Side-chain changes in a minibinder against a phage portal protein

The target is a phage portal protein from Bacillota, or possibly one domain of it: MNQEIGSIMGFFYKVFPVKIYELEVPTDFVVPSMYFPSPLVFDGNDSNQTYMKTYNLSIKLFHHDSKQAYREAENIAEKINGNRNVIPLLDIKGLETGDYIRFTRVEVRIGDRGVANIILHWDSRYYYHQPEIPAIQYLEFESGVK

The starting binder is a miniprotein of 73 residues: DTSRAIDDLLDEFGIPEGEDRKNLKKLFANYIEDKRGHGMSLSITRVLFRQFAKDLSEDQIDEIMRRVEEMKQ

Backbone model:
Amino acid sequence: MNQEIGSIMGFFYKVFPVKIYELEVPTDFVVPSMYFPSPLVFDGNDSNQTYMKTYNLSIKLFHHDSKQAYREAENIAEKINGNRNVIPLLDIKGLETGDYIRFTRVEVRIGDRGVANIILHWDSRYYYHQPEIPAIQYLEFESGVK
Amino acid sequence: DTSRAIDDLLDEFGIPEGEDRKNLKKLFANYIEDKRGHGMSLSITRVLFRQFAKDLSEDQIDEIMRRVEEMKQ
């Protein structure tokens, strides 16, 4: 599970506690509800030791009509904007880690009838794995005392 | 029925009536009734549950989640 996605779902559900679909939306879906698809991921360089992934998540909010869908979507976005575009990062048990997700973009768009989209962009940094290099290249000085 | 079983579980752990309890009942019912797997995983359901159950210990949450999973089976 992506830690950021779980944290975003937690925040959204706290504001709008409705049925959430994660894998796919069935033809007989419940209204109101939300759909959290897999985010789009874009890779990029950051530094010699780190790389960056840019995520784009487009959450669908379903409601009985477009006015209600848009209103609820704007309510969620307003709460994120009110927190200076951050939400708490949760661990896998749902506890706040003390870190935050900072969104570079929070947008609401009207979709199909009874649908609104909430579009979130954020960046995450990761460390490169240590390359498998012969030990000679990465000699650790060992004390002669041992 | 599912609703009664959830109410009995929440009563057992002392979860008071209110908006949070209503949201928890919906959360657990949605998980239990998701036979085709379109909804949330157990781990995501736990994350959402934690948002409404701040006063429960980890052991209490673990047992509730075990009971909820048994209801789905």

The site on the target includes a helix bearing Met9, Gly10, Tyr13 and Lys14, the following loop from Pro17 to Asp28, and another loop from Leu90 to Glu96. The binder faces it with its second and third helices and the loop between them. All structures and binding outcomes here are predictions, with no experimental measurements behind them. Each design makes one change to the parent sequence, meaning the best sequence so far, and is compared with it.

The first design changes asparagine 23 to alanine in the binder's second helix, where Asn23 rests against target Pro17 and makes a backbone hydrogen bond to Tyr13. Predicted binding is greatly improved. Alanine keeps these contacts, and binder Gln51 gains a backbone hydrogen bond to target Lys14. A methyl group probably suits this largely nonpolar spot better than an amide, which is costly to withdraw from water. Ala23 is carried forward.

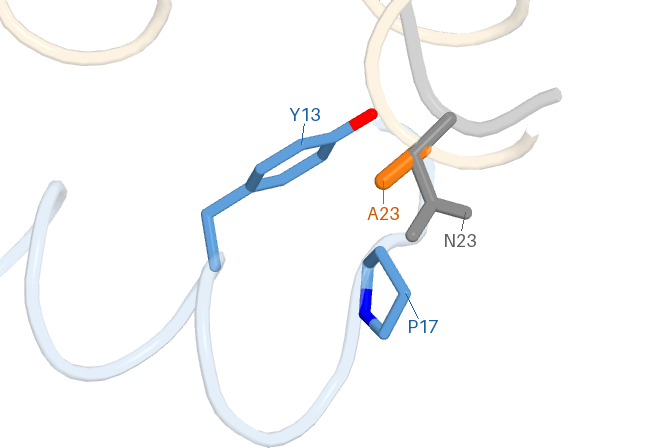
Asparagine 23 to alanine beside target Tyr13 and Pro17, with the old side chain in gray, the new one in orange and target residues in blue. In every panel, a dashed line is a polar contact in that particular model; the text goes by what most predictions agree on, which may be fewer bonds.

Further along that helix, Asn30 lies against target Lys19. Changing asparagine 30 to aspartate makes the modelled interaction weaker. Aspartate still touches the lysine but forms no salt bridge, while binder Lys26 trades its hydrogen bond to the backbone of target Pro17 for contact with Val18. The new charge may lose hydration without adequate compensation.

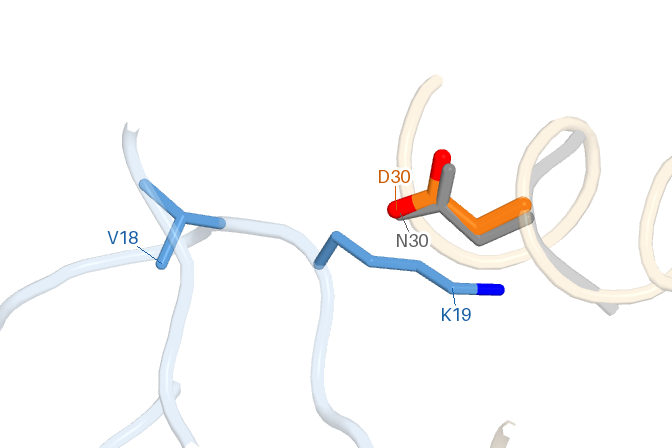
Asparagine 30 to aspartate, with target Val18 and Lys19.

In the binder's third helix, Arg46 only grazes target Lys93. With arginine 46 changed to alanine, predicted binding is reduced. Alanine has the same marginal contact. Elsewhere, binder Asp34 gains a salt bridge with target Lys19, and binder Lys26 loses its hydrogen bond to Pro17. The contacts at position 46 do not explain the result.

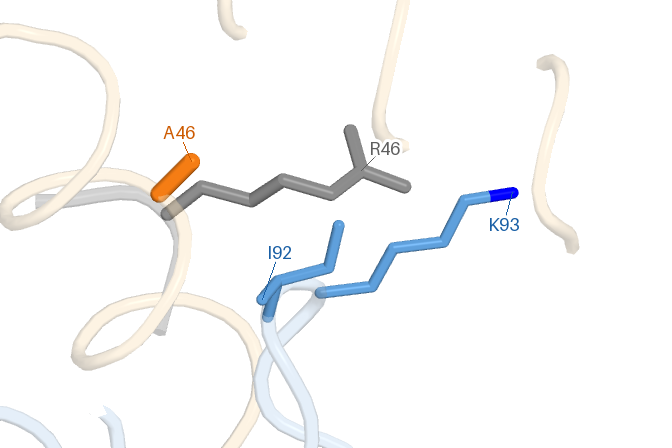
Arginine 46 to alanine, with target Ile92 and Lys93.

Changing phenylalanine 52 to glutamate replaces a third-helix ring that lies against target Tyr13 and Lys14. The modelled interaction gets much weaker. Glutamate scarcely reaches Lys14, and although some contacts form elsewhere, binder Ala23 and Leu48 lose touch with target Pro17 and Met9, respectively. The tyrosine ring and the lysine's hydrocarbon stem appear to need a broad nonpolar partner more than an opposite charge.

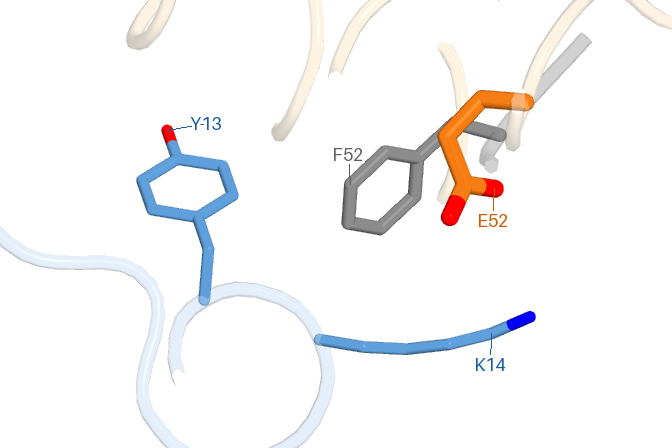
Phenylalanine 52 to glutamate, with target Tyr13 and Lys14.

The next design changes alanine 23 to aspartate, at the binder position that meets target Tyr13 and Pro17. Predicted binding is sharply reduced. The contacts stay the same, so the likely cost lies in partly burying a carboxylate. Asparagine and aspartate both fare much worse than alanine, suggesting a preference for a small nonpolar group.

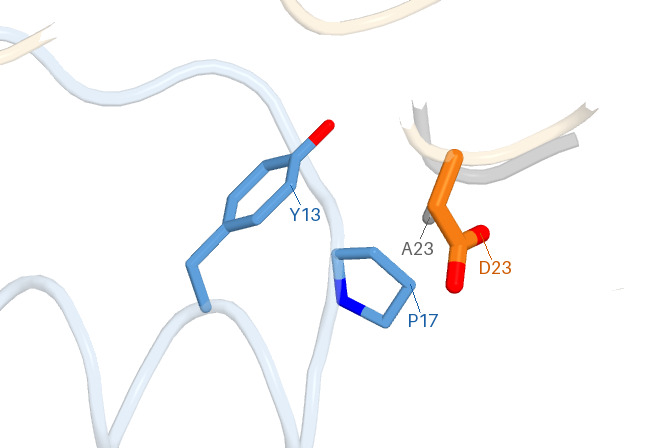
Alanine 23 to aspartate, with target Tyr13 and Pro17.

Binder Lys54, in the loop after the third helix, makes only glancing contact with target Glu96. Changing lysine 54 to alanine leaves predicted binding essentially unchanged. Alanine has no persistent target contact, and binder His38 gains a backbone hydrogen bond with target Leu23. The lysine seems to contribute little, but it stays in the parent sequence because the change offers no advantage.

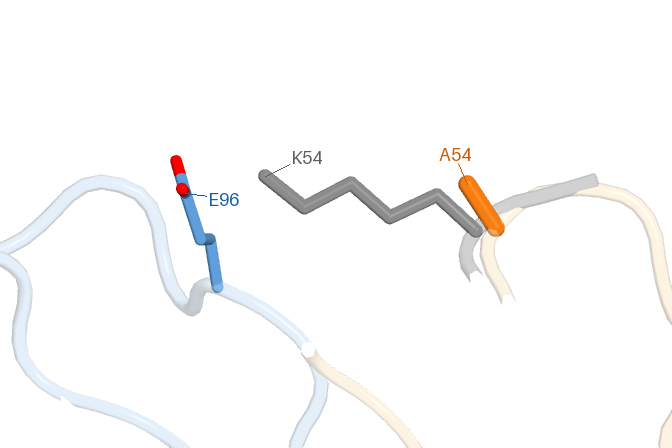
Lysine 54 to alanine, with target Glu96.

Leu27, in the binder's second helix, sits against target Tyr13 and makes a backbone hydrogen bond to it. When leucine 27 is changed to phenylalanine, the modelled interaction becomes far weaker. The binder can no longer be placed reliably on the target, so no new contacts can be described. The larger, rigid ring may not fit the space beside Tyr13.

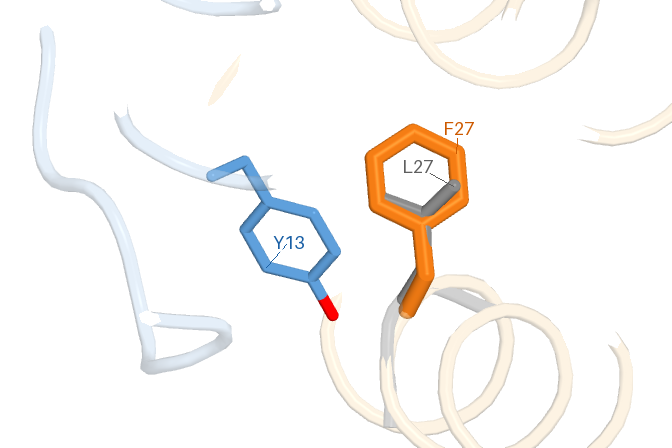
Leucine 27 to phenylalanine, with target Tyr13.

From the third helix, binder Gln51 touches target Leu90, makes a backbone hydrogen bond to Lys14 and hydrogen-bonds to the backbone of Gly94. Changing glutamine 51 to glutamate greatly reduces predicted binding. The hydrogen bonds disappear, leaving faint contact with target Gly10, Lys14, Leu90 and Gly94. Glutamate has nearly the same shape, but its charged side chain cannot donate a hydrogen bond, which probably makes it a poor partner for a backbone carbonyl.

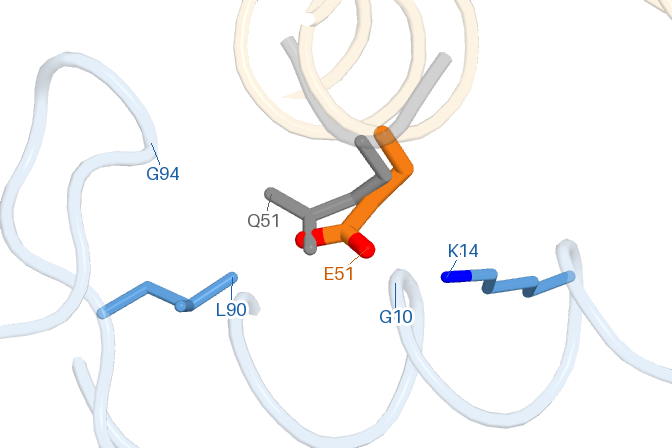
Glutamine 51 to glutamate, with target Gly10, Lys14, Leu90 and Gly94.

Another third-helix design changes leucine 48 to glutamate. The leucine nestles against Met9, Gly10 and Tyr13 on the target helix. A large loss of predicted binding follows, and no dependable bound arrangement emerges. The likely reason is that this nonpolar patch offers a buried charge nothing to replace its surrounding water.

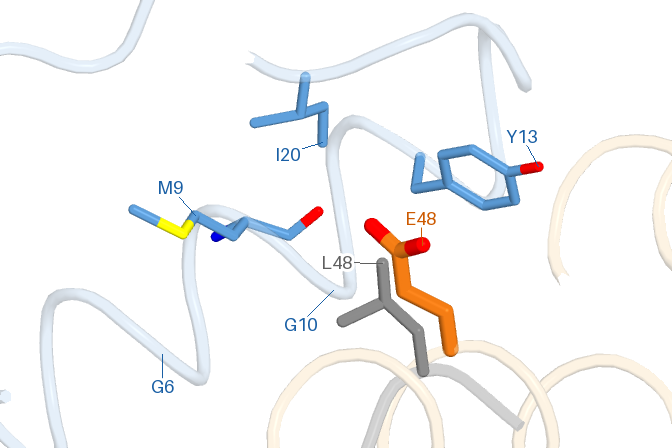
Leucine 48 to glutamate, with target Gly6, Met9, Gly10, Tyr13 and Ile20.

In the loop between the binder's second and third helices, Met40 contacts target Ile20. Changing methionine 40 to proline makes the modelled interaction stronger. Proline keeps that contact, binder His38 gains a backbone hydrogen bond with target Leu23, and binder Gln51 shifts its packing from target Leu90 to Gly10. A shorter, less flexible nonpolar side chain may help the loop settle against the target. Pro40 joins Ala23 in the parent sequence.

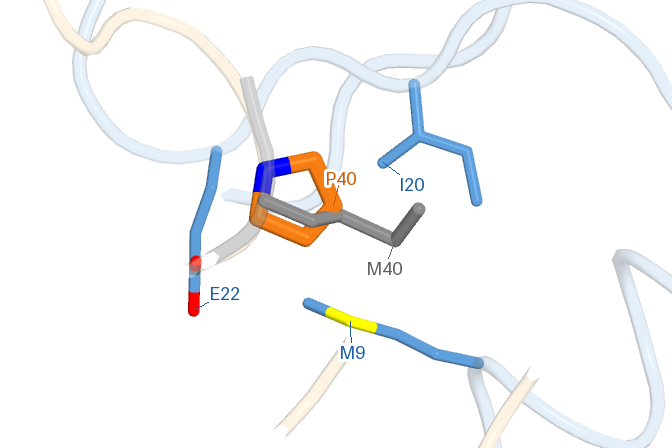
Methionine 40 to proline, with target Met9, Ile20 and Glu22.

Changing asparagine 30 to tryptophan revisits the binder position that touches target Lys19. Predicted binding is about the same, and Asn30 is retained. The indole spreads across target Tyr13, Val18 and Lys19, and binder Gly39, Ser41 and Ile44 pick up contacts with Lys19 or Glu22. However, binder Lys26, Leu27 and His38 lose hydrogen bonds to target Pro17, Tyr13 and Leu23, respectively. The gains and losses plausibly cancel.

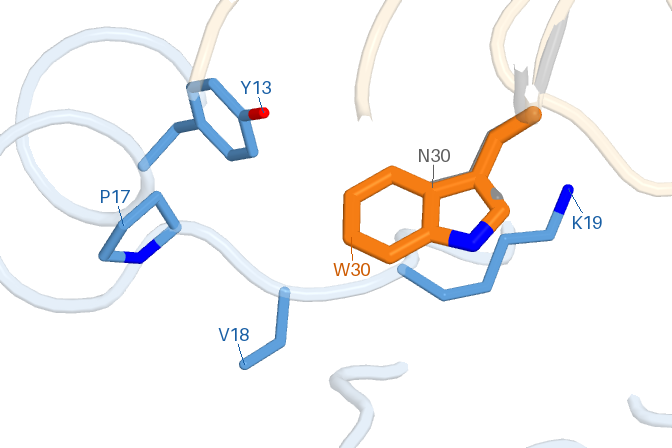
Asparagine 30 to tryptophan, with target Tyr13, Pro17, Val18 and Lys19.

His38, in the binder's connecting loop, leans on target Tyr21 and Pro26 and pairs its backbone with those of Glu22 and Leu23. With histidine 38 changed to tyrosine, the modelled interaction holds about level. Tyrosine keeps the packing and the Glu22 bond, adds contact with Glu24 and loses the Leu23 bond. A salt bridge that binder Lys54 makes with target Glu96 in this parent also disappears. Either ring seems able to cover this surface, and His38 stays.

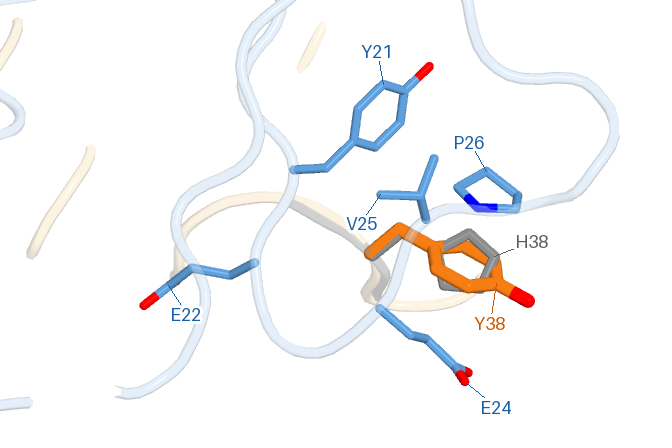
Histidine 38 to tyrosine, with target Tyr21, Glu22, Glu24, Val25 and Pro26.

The next design changes phenylalanine 52 to aspartate, where the binder's ring covers target Tyr13 and Lys14. Predicted binding is greatly reduced. Aspartate only brushes Tyr13, binder Ala23, Lys26 and Leu27 all lose contacts, and binder Lys54 comes close to the like charge of target Lys14. As with glutamate, replacing the ring with an acid appears to loosen the interface well beyond this position.

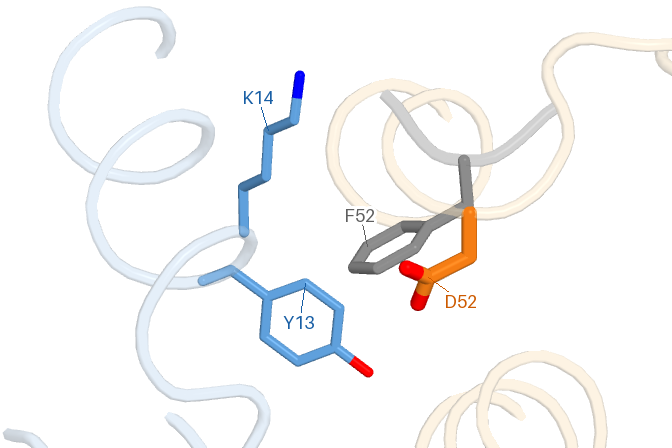
Phenylalanine 52 to aspartate, with target Tyr13 and Lys14.

Changing proline 40 to leucine alters the binder's loop contact with target Ile20. There is no appreciable difference in predicted binding, so Pro40 remains. Leucine reaches target Met9 as well as Ile20, while binder His38 exchanges its backbone bond with target Leu23 for a hydrogen bond to Glu24. Neither proline's ring nor the Leu23 bond therefore seems essential. What proline and leucine share is a nonpolar side chain more compact than methionine's.

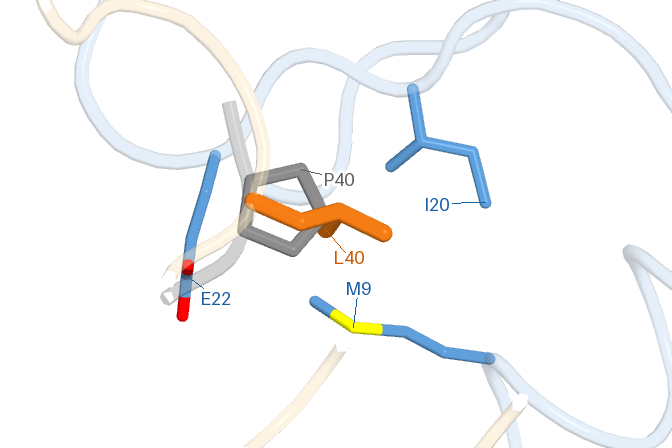
Proline 40 to leucine, with target Met9, Ile20 and Glu22.

Arg50, in the binder's third helix, lies along target Gly94 and Leu95. On changing arginine 50 to glutamate, the modelled interaction gets much weaker. Glutamate preserves those contacts, and binder Arg46 and Glu58 now touch target Lys93, with Arg46 bringing a like charge close to it. The cause may be electrostatic, involving that pairing or repulsion between the new acid and target Glu96, though the contacts do not settle the matter.

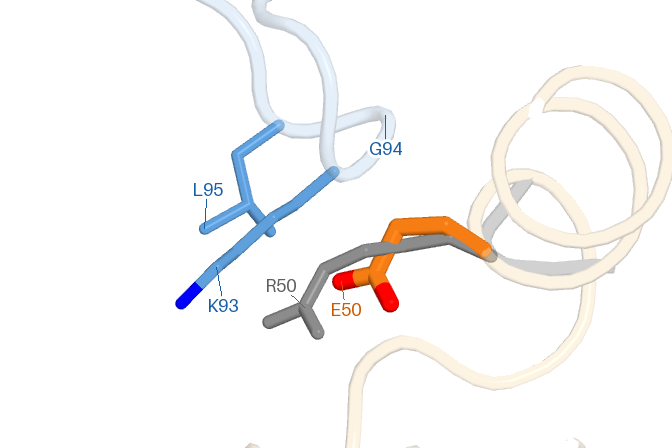
Arginine 50 to glutamate, with target Lys93, Gly94 and Leu95.

Changing leucine 48 to isoleucine moves the branch point of the binder side chain that meets target Met9, Gly10 and Tyr13. Predicted binding is improved. Isoleucine keeps Met9 and Tyr13 but gives up Gly10, and binder Gln51 regains contact with target Leu90. Unlike glutamate, isoleucine preserves the nonpolar character of the position, and its shape probably fits the patch better than leucine's. Ile48 is carried forward.

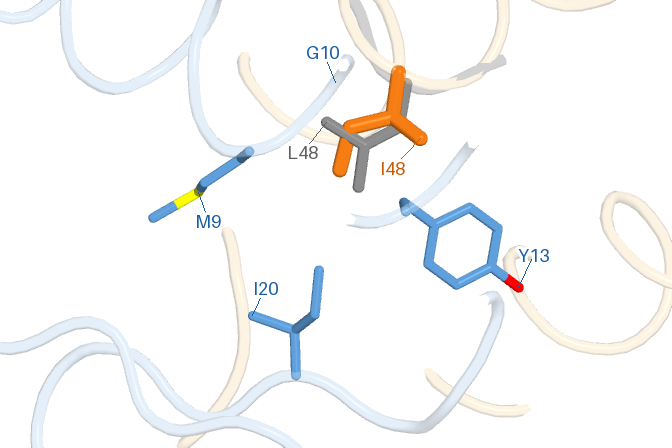
Leucine 48 to isoleucine, with target Met9, Gly10, Tyr13 and Ile20.

In the connecting loop, binder Arg36 forms a salt bridge with target Asp28. Changing arginine 36 to lysine leaves the modelled interaction about as strong as before. Lysine keeps the charge but makes no lasting target contact, which suggests that this peripheral salt bridge adds little. Arg36 is retained.

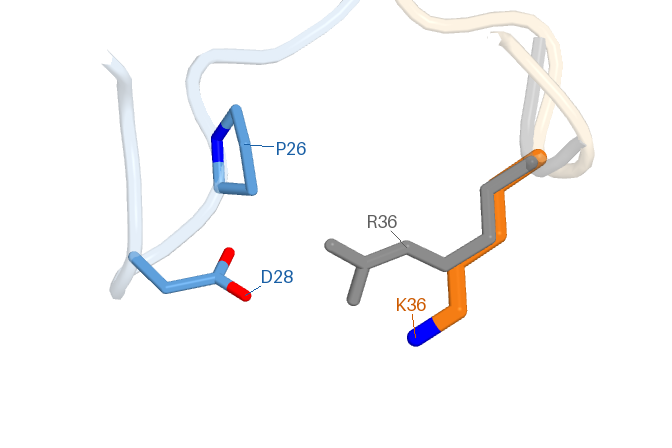
Arginine 36 to lysine, with target Pro26 and Asp28.

The best design of the series combines Ala23, Pro40 and Ile48, and its predicted binding is greatly improved over the start, with a confidently modelled interface. Its sequence is: DTSRAIDDLLDEFGIPEGEDRKALKKLFANYIEDKRGHGPSLSITRVIFRQFAKDLSEDQIDEIMRRVEEMKQ

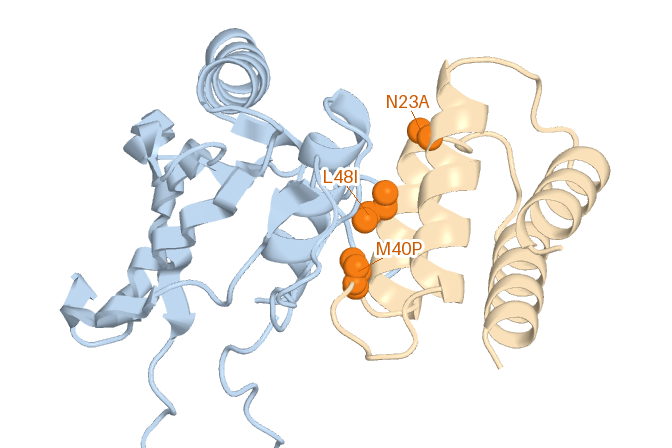
The final complex, with the target in pale blue, the binder in pale orange and the side chains that differ from the start as orange spheres.

The predictions favor a binder that surrounds target Tyr13 and its neighbors with well-fitted nonpolar side chains: a small alanine at 23, leucine at 27, isoleucine in preference to leucine at 48, and phenylalanine at 52. Toward the target loop around Gly94, they favor a neutral, hydrogen-bonding glutamine at 51 and keeping the arginines at 46 and 50, although the arginines' roles are less clear. In the binder's connecting loop, a compact proline or leucine at 40 suits target Ile20, and either histidine or tyrosine at 38 covers target Tyr21 and Pro26.

The changes to avoid, on these predictions, are acidic residues at binder positions 23, 30, 48, 50, 51 and 52, even where a target lysine is close, and a bulky ring at 27. Tryptophan at 30, lysine at 36 and alanine at 54 are tolerated without benefit. Modelled binding appears to depend more on fit and polarity at the center of the site than on extra contacts or salt bridges at its edge.